Swapping antibody side chains against a HicA family toxin

The target is a HicA family addiction module toxin from Bacteria candidate phyla: MTDDLGWRELINLAGVCWFVIFEGGKHTKVKAKSGKFITTIPRHHKLDRNLVKGIIKQFRLFGCDC

The starting antibody Fv, numbered sequentially along each chain: VH: QVQLVQSGAEVKKPGSSVKVSCKASGGSIRNLIISWVRQAPGQGLEWMGWIWQAVGITNYAQKFQGRVIITADESSNTAYMELNSLKSEDTAVYYCAKYANGLGGGGSITFVRALDIWGQGTMVTVSS VL: DIVLTQTPLSLPVSLGDQASISCRSSQSLLDSYGGSDLHWYLQKPGQSPKLLIYKVSNRYSGVPDRFSGSGSGTDFTLKISRVEAEDLGVYFCSQYTESNRYTFGAGTKLELK

Modelled complex:
Amino acid sequence: MTDDLGWRELINLAGVCWFVIFEGGKHTKVKAKSGKFITTIPRHHKLDRNLVKGIIKQFRLFGCDC
Amino acid sequence: QVQLVQSGAEVKKPGSSVKVSCKASGGSIRNLIISWVRQAPGQGLEWMGWIWQAVGITNYAQKFQGRVIITADESSNTAYMELNSLKSEDTAVYYCAKYANGLGGGGSITFVRALDIWGQGTMVTVSS
Amino acid sequence: DIVLTQTPLSLPVSLGDQASISCRSSQSLLDSYGGSDLHWYLQKPGQSPKLLIYKVSNRYSGVPDRFSGSGSGTDFTLKISRVEAEDLGVYFCSQYTESNRYTFGAGTKLELK
């Protein structure tokens, strides 16, 4: 169930996907190791269900087996 | 503090299956990445696969693909490893262990991709 | 799959000796970020493995400073500057790569002469 996920879980997933992260205050930027921008992740304990699904979809599009 | 406690020793016949449990405390199994690692008597460690239930990811070692099923049940806070079509070569201690989530405090992030907390092990003996 | 070859397989020592254990990888472990997920574990008799060193050279929490790790690419070393009785057991190296899979070396048994 993806509707219980927050910033920490999605950052861990970006690590599993071997993406690169950059801190930006209230949001974290996620890039592919090529340097291509993937998405941002708001820094909240729990995130909106549709936002989480969208972020995971973006990770999949950039080659994450998730 | 996360702790992992495994089910008791089992004796199985060739051709049967075994399902070993790994109950977490001090954290939700859903949010842990749990690996299964086995050790035949007097032998080294052999990674079998891992699961992360929260995002629905399972990753299996090629050697065990098709014979191993790794699952997790949030309601019982327990992960499971099922190994099918058992042979005498599958006699081993089976460990569960968790991925070290070595994220730094605040905005710092350090990924530590090692296994930091291990269960006590479950002996599975396959004999005819 | 990546093969990790440990040498020696058995290392007899006296207490107070320096010990050195080698781990050689069949492929470079250099990742896209300039590091390596090469780790060391100690399994004491009758116990589960315990993490000692992560990412080549970083001591895990509570690990004494007599343990040190080094290496790069395909060649990695664990050193114990002064062996103590609690250091006896089997040492394993392990790797984790961008394929998100672990492999282990066969182990090195550190034992008294």

Every structure and binding outcome here is computed, not measured.

1. Heavy-chain Phe111Leu + light-chain Thr97Pro. Phe111 rests on the target's helical Ile11 and Gly15, while Thr97 grazes target Trp18. Under this variant, interaction with the target is predicted to be disfavoured. No reliable pose emerges. Leucine may cover the helix less well than a flat ring, or proline may strain its loop.

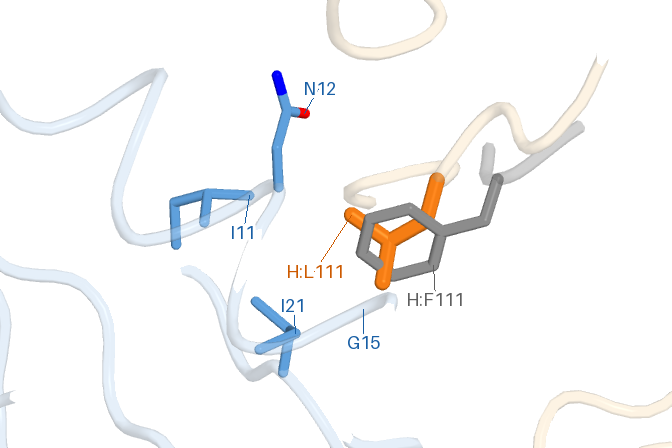
Heavy-chain Phe111Leu by target Ile11 and Gly15, with the old side chain gray, the new one orange and target residues blue. Here and below, any dashes link polar atoms that lie close in one sampled model; the discussion ignores those that don't recur across predictions.

2. Heavy-chain Ile57Val + light-chain Asp37Arg. Ile57 lies against target Cys66, and Asp37 brushes target Trp18. As a result of these swaps, predicted affinity is lost. The complex cannot be placed with confidence, so shortening one side chain and reversing the other's charge both remain suspects.

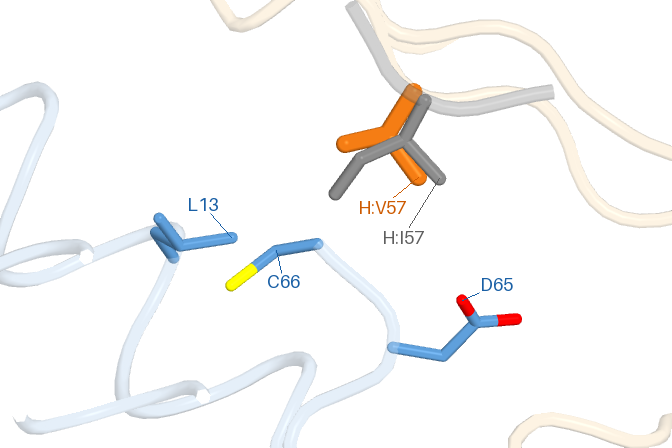
Heavy-chain Ile57Val by target Leu13, Asp65 and Cys66.

3. Heavy-chain Arg30Gln + Leu103Lys. Arg30 hydrogen-bonds to the backbone of target Met1, and Leu103 leans on target Arg8. Note: the pair is expected to weaken the complex. The pose is uncertain, though a lysine beside Arg8 could bring like charges together.

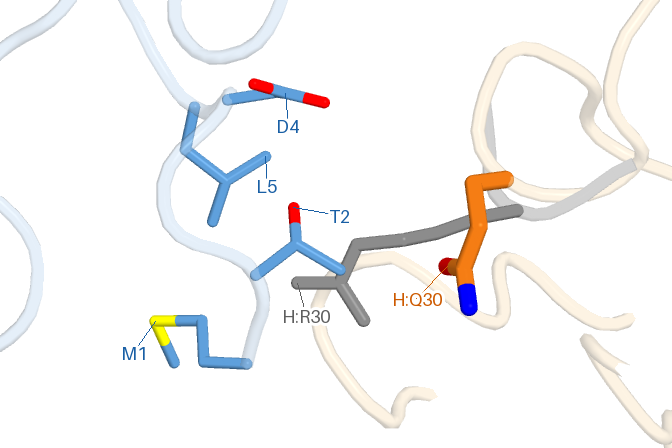
Heavy-chain Arg30Gln by target Met1 and Thr2.

4. Heavy-chain Ile57Asn + light-chain Tyr33Trp + Glu98Val. Ile57 meets target Cys66. Tyr33 covers target Trp18 and Val20 and hydrogen-bonds to the Trp18 backbone, while Glu98 touches Trp18 and forms a salt bridge with target Lys33. The model's output is impaired binding, without a trustworthy pose. Valine cannot form that bridge, but any of the swaps could be responsible.

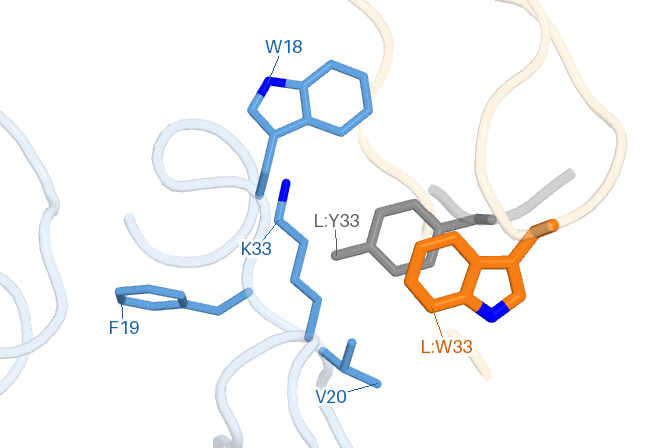
Light-chain Tyr33Trp, laid onto the parent's pose, by target Trp18 and Val20.

5. Heavy-chain Asn31Glu + Asn101Lys + Gly107Ser. The old residues only skim target Glu9, Asn12 and Glu23, respectively. Under this variant, the modelled interaction is disfavoured. No dependable pose is found, although repulsion between the new Glu31 and target Glu9 is plausible.

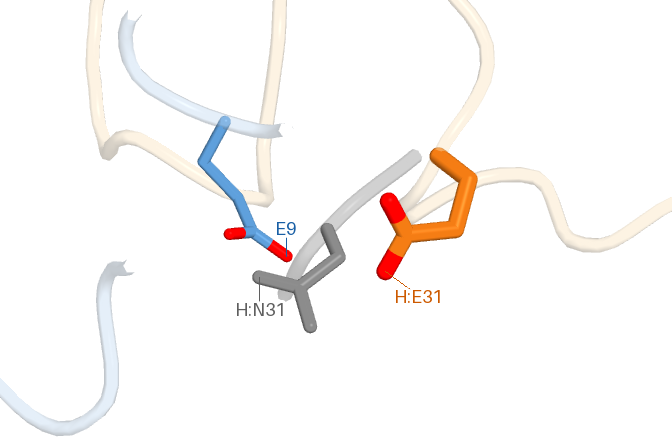
Heavy-chain Asn31Glu by target Glu9.

6. Heavy-chain Arg30Met + Leu103Lys + light-chain Thr97Met. The old residues meet target Met1, Arg8 and, faintly, Trp18. With these swaps, predicted affinity falls, and the pose is again unresolved. Like variant 3, this one removes Arg30 and adds Lys103, so their effects cannot be separated.

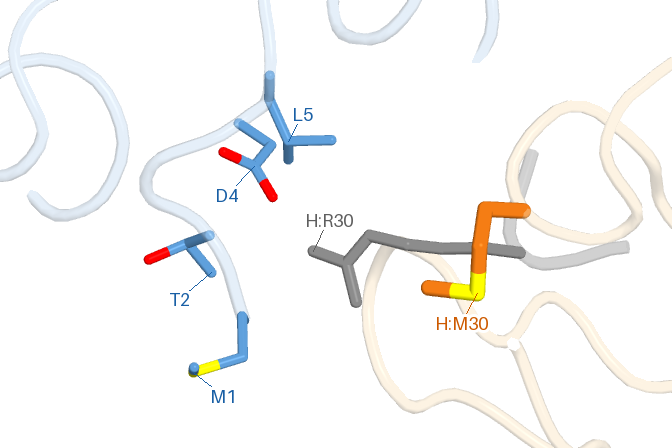
Heavy-chain Arg30Met, laid onto the parent's pose, by target Met1 and Thr2.

7. Heavy-chain Trp52Phe + Gly107Glu. Trp52 spans Glu9, Asn12, Leu13 and Val16 on the target's helix, and Gly107 grazes target Glu23. Note: the pair is expected to strengthen the complex greatly, and this variant becomes the parent. Phe52 keeps those neighbours except Val16, which heavy-chain Ile33 and Tyr99 now reach. Glu107 finds no lasting partner, and Arg30 lets go of target Met1. The smaller ring probably lets the helix settle better, though it is not tested alone.

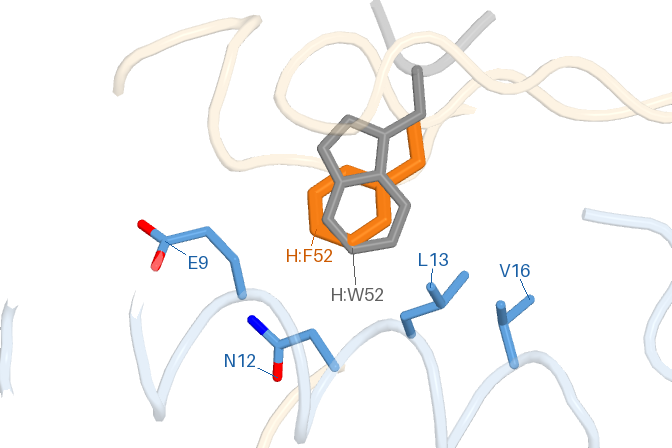
Heavy-chain Trp52Phe by target Glu9, Asn12, Leu13 and Val16.

8. Heavy-chain Phe52Arg + Ala54Pro. Phe52 sits on target Glu9, Asn12 and Leu13, while Ala54 brushes target Met1, Leu5 and Glu9. The model's output is severely impaired binding, with no credible pose. Arginine may suit the greasy Leu13 poorly despite the nearby acid, and proline could distort the loop.

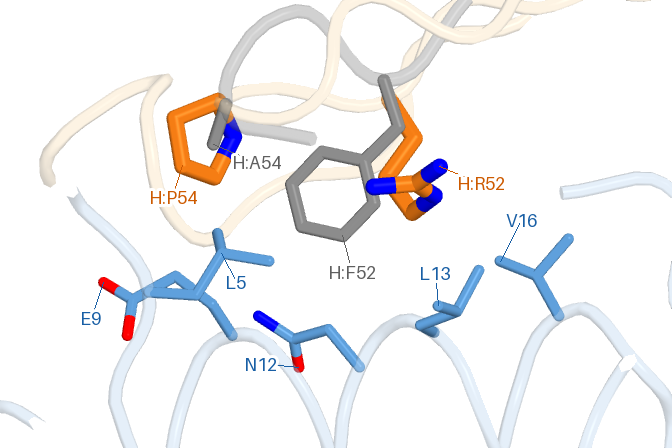
Heavy-chain Phe52Arg + Ala54Pro by target Leu5, Glu9, Asn12 and Leu13.

9. Heavy-chain Asn101Gln + Phe111Ser + light-chain Asp31Glu. Asn101 touches target Asn12, and Asp31 touches target Lys33. Phe111 covers target Ile11, Ala14, Gly15 and Ile21. Under this variant, interaction is predicted to be disfavoured. Gln101 still reaches Asn12, but Ser111 and Glu31 lose their hold. Uncovering the hydrophobic patch is the likeliest cost, consistent with variant 1.

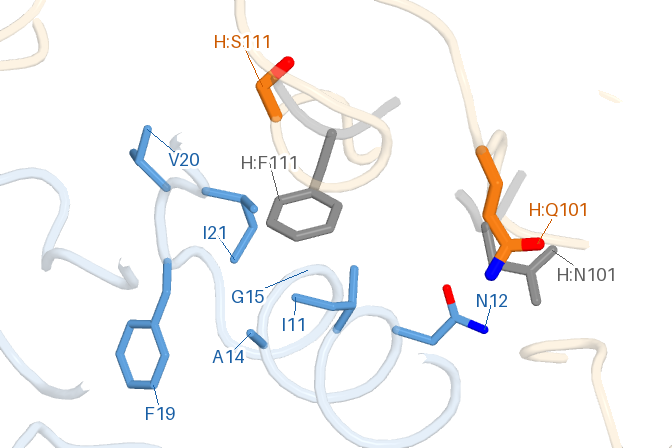
Heavy-chain Phe111Ser + Asn101Gln by target Ile11, Asn12, Ala14, Gly15 and Ile21.

10. Light-chain Asp37Asn + Asn100Tyr. In this parent, Asp37 forms a salt bridge with target Lys33, and Asn100 has no stable partner. As a result of the swaps, computed affinity drops. Asn37 lies against target Trp18, and light-chain Glu98 takes over the bridge. Tyr100 reaches target Val16, Cys17 and Asp65, hydrogen-bonding to the backbone of Gly63 and Asp65. These added contacts do not explain the decline.

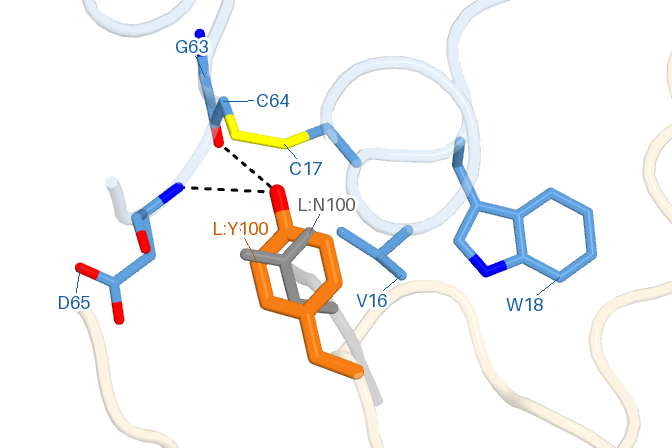
Light-chain Asn100Tyr by target Val16, Cys17, Gly63 and Asp65.

11. Heavy-chain Asn31Ser + Gly104Leu + Glu107Gly. Asn31 skims target Glu9 and Asn12, and the other two make no consistent contact. Note: these swaps are expected to strengthen the complex, giving a new parent. Ser31 touches target Arg8 and hydrogen-bonds to Glu9 and, through its own backbone, to Asn12. Leu104 stays clear, and the restored Gly107 grazes target Glu23. A short hydroxyl beside Glu9 is the likeliest benefit, though it is not isolated.

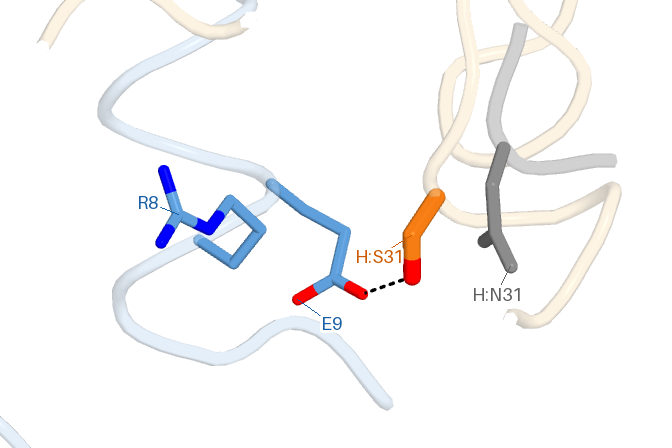
Heavy-chain Asn31Ser by target Arg8 and Glu9.

12. Heavy-chain Ile33Leu + Arg113Ser. Ile33 brushes target Asn12 and Val16, while Arg113 hydrogen-bonds to the backbone of target Gly15 and lies against Trp18. The model's output is greatly impaired binding. Leu33 sits more firmly on its neighbours, but Ser113 no longer engages the target. Serine is probably too short to replace arginine's link between the helix end and Trp18.

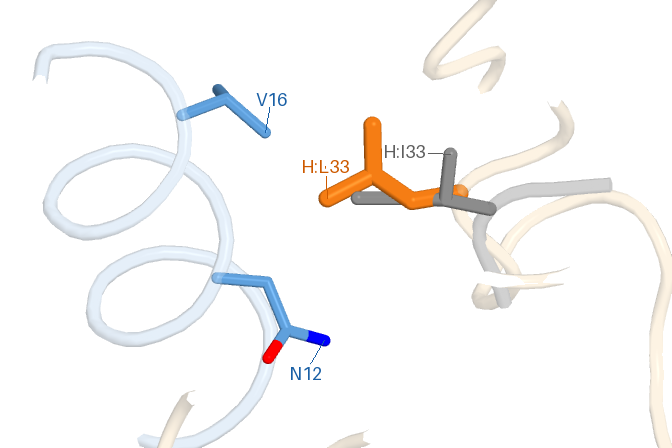
Heavy-chain Ile33Leu by target Asn12 and Val16.

13. Heavy-chain Phe52Ile + light-chain Thr97Phe. Phe52 covers target Glu9, Asn12 and Leu13, and Thr97 skims target Trp18. Under this variant, the predicted interaction is strongly disfavoured. Ile52 keeps only Leu13, Phe97 meets target Lys33, and heavy-chain Ser31 loses its bond to Glu9. A branched side chain seems unable to span the helix as the ring does.

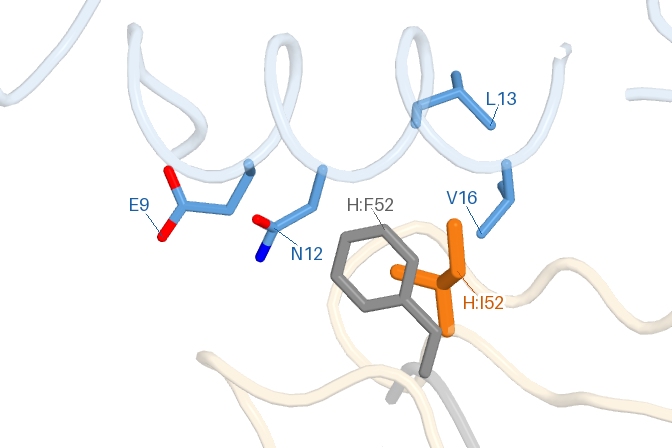
Heavy-chain Phe52Ile by target Glu9, Asn12 and Leu13.

14. Heavy-chain Ile57Ala + light-chain Ser32Arg. Ile57 now grazes target Leu13 and Asp65, and Ser32 rests on target Lys33. With these swaps, much predicted affinity is lost. Ala57 touches target Cys66, Arg32 hydrogen-bonds to the backbone of target Ser34, and heavy-chain Ser31 loses its bonds to the helix. Positive charge near Lys33, or lost bulk at position 57, may shift the binder.

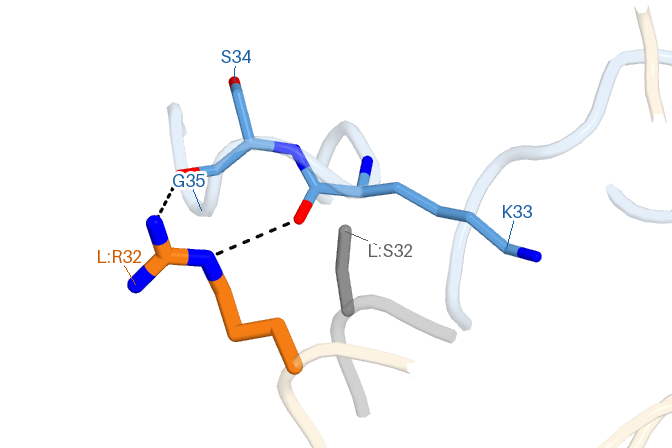
Light-chain Ser32Arg by target Lys33 and Ser34, with the old binder laid onto the new pose.

15. Heavy-chain Phe52Trp + Asn101Asp + light-chain Glu98Arg. Phe52 lies across the target's helix, Asn101 brushes target Arg8 and Asn12, and Glu98 touches target Trp18 while pairing with Lys33. Note: the combination is expected to weaken the complex sharply. No firm pose emerges. The larger ring returns and a salt bridge gives way to like charges, and either could contribute.

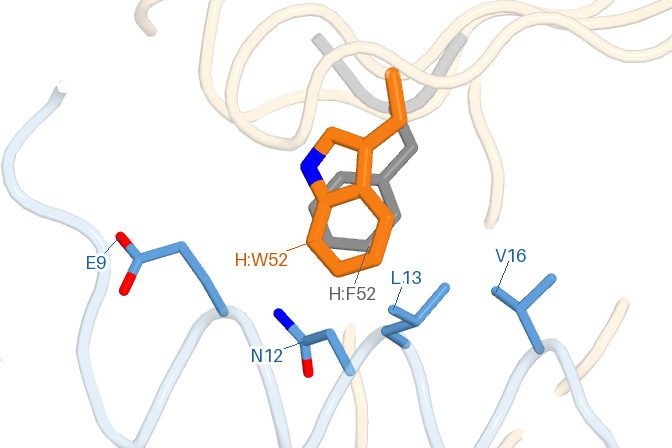
Heavy-chain Phe52Trp by target Glu9, Asn12, Leu13 and Val16.

16. Light-chain Ser32Pro + Thr97Asp. Ser32 rests on target Lys33, and Thr97 grazes target Trp18. The model's output is improved binding, so this variant becomes the parent. Both new residues keep the same neighbours. Elsewhere, heavy-chain Ile109 gains target Trp7 and light-chain Asn100 gains target Val16, while some backbone hydrogen bonds disappear. Proline may steady its loop and aspartate may complement Lys33 from a distance, but the contacts do not settle the cause.

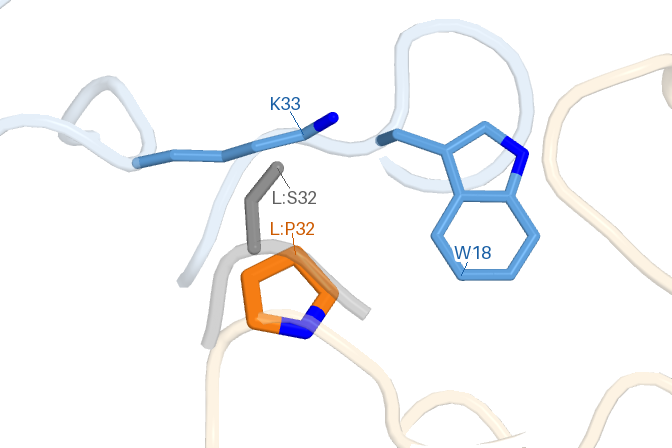
Light-chain Ser32Pro by target Trp18 and Lys33.

17. Heavy-chain Tyr99Gln + light-chain Glu98Tyr. Tyr99 skims target Asn12 and Gly15, and Glu98 touches target Trp18 and pairs with Lys33. Under this variant, the predicted interaction is essentially unaffected, and the parent stays. Gln99 makes no lasting contact, while Tyr98 keeps Trp18 without the salt bridge. That bridge appears dispensable here.

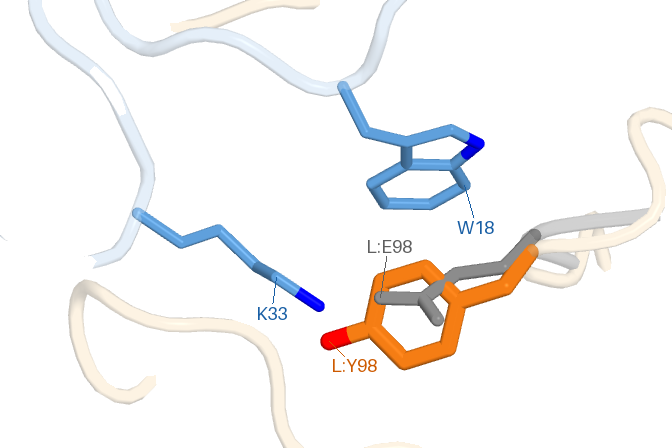
Light-chain Glu98Tyr by target Trp18 and Lys33.

18. Heavy-chain Thr110Val + light-chain Leu30Val. Neither old residue holds a contact with the target. As a result of these swaps, predicted affinity is neither appreciably gained nor lost, and the parent stays. The valines also remain uninvolved, which probably explains the tolerance.

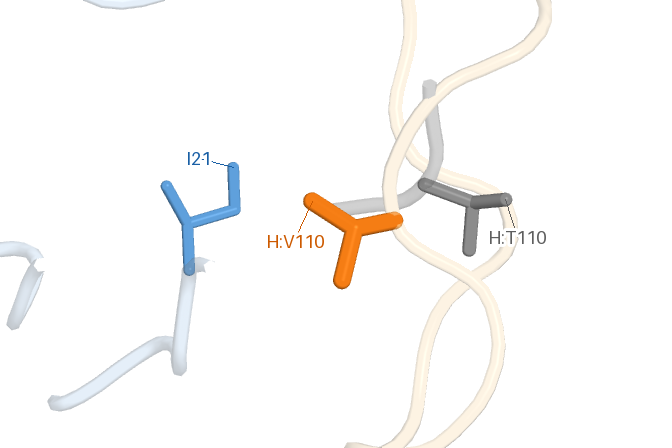
Heavy-chain Thr110Val near target Ile21.

Variant 16 is the best overall, with a confidently modelled interface and predicted binding far better than the start's. It carries heavy-chain Asn31Ser + Trp52Phe + Gly104Leu and light-chain Ser32Pro + Thr97Asp: VH: QVQLVQSGAEVKKPGSSVKVSCKASGGSIRSLIISWVRQAPGQGLEWMGWIFQAVGITNYAQKFQGRVIITADESSNTAYMELNSLKSEDTAVYYCAKYANGLLGGGSITFVRALDIWGQGTMVTVSS VL: DIVLTQTPLSLPVSLGDQASISCRSSQSLLDPYGGSDLHWYLQKPGQSPKLLIYKVSNRYSGVPDRFSGSGSGTDFTLKISRVEAEDLGVYFCSQYDESNRYTFGAGTKLELK

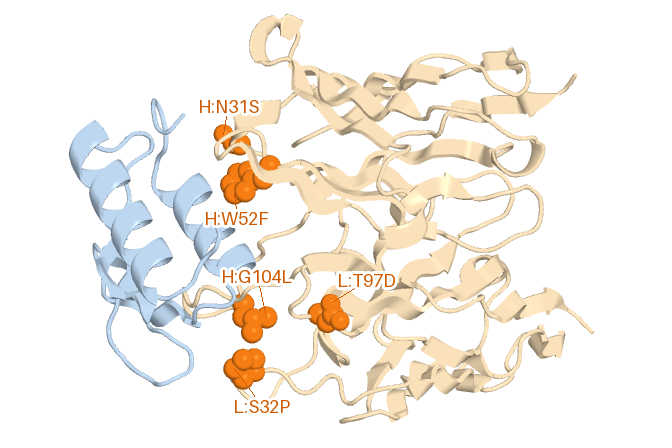
The final complex, with the target pale blue, the binder pale orange and side chains that differ from the start as orange spheres.

So what does this target want? Since the swaps come in groups, each preference is an inference. On the heavy chain, the predictions favour a modest aromatic ring at position 52, across target Glu9, Asn12 and Leu13, and a small hydrogen-bond donor at 31, beside Glu9. They favour keeping Phe111 on the target's Ile11, Ala14, Gly15 and Ile21 patch, and the long Arg113 reaching Gly15 and Trp18. Heavy-chain Trp50, Val55, Ile57 and Ile109 supply further hydrophobic cover.

On the light chain, Tyr96, Glu98 and Asn100 surround target Trp18, and Tyr33 covers target Val20. The predictions favour Pro32 together with Asp97, and tolerate glutamate or tyrosine at 98.

They argue against shrinking heavy-chain Ile57, Phe111 or Arg113, replacing heavy-chain Phe52 with tryptophan, isoleucine or arginine, and placing positive charge near target Arg8 or Lys33. Extra contacts alone do not guarantee better predicted binding.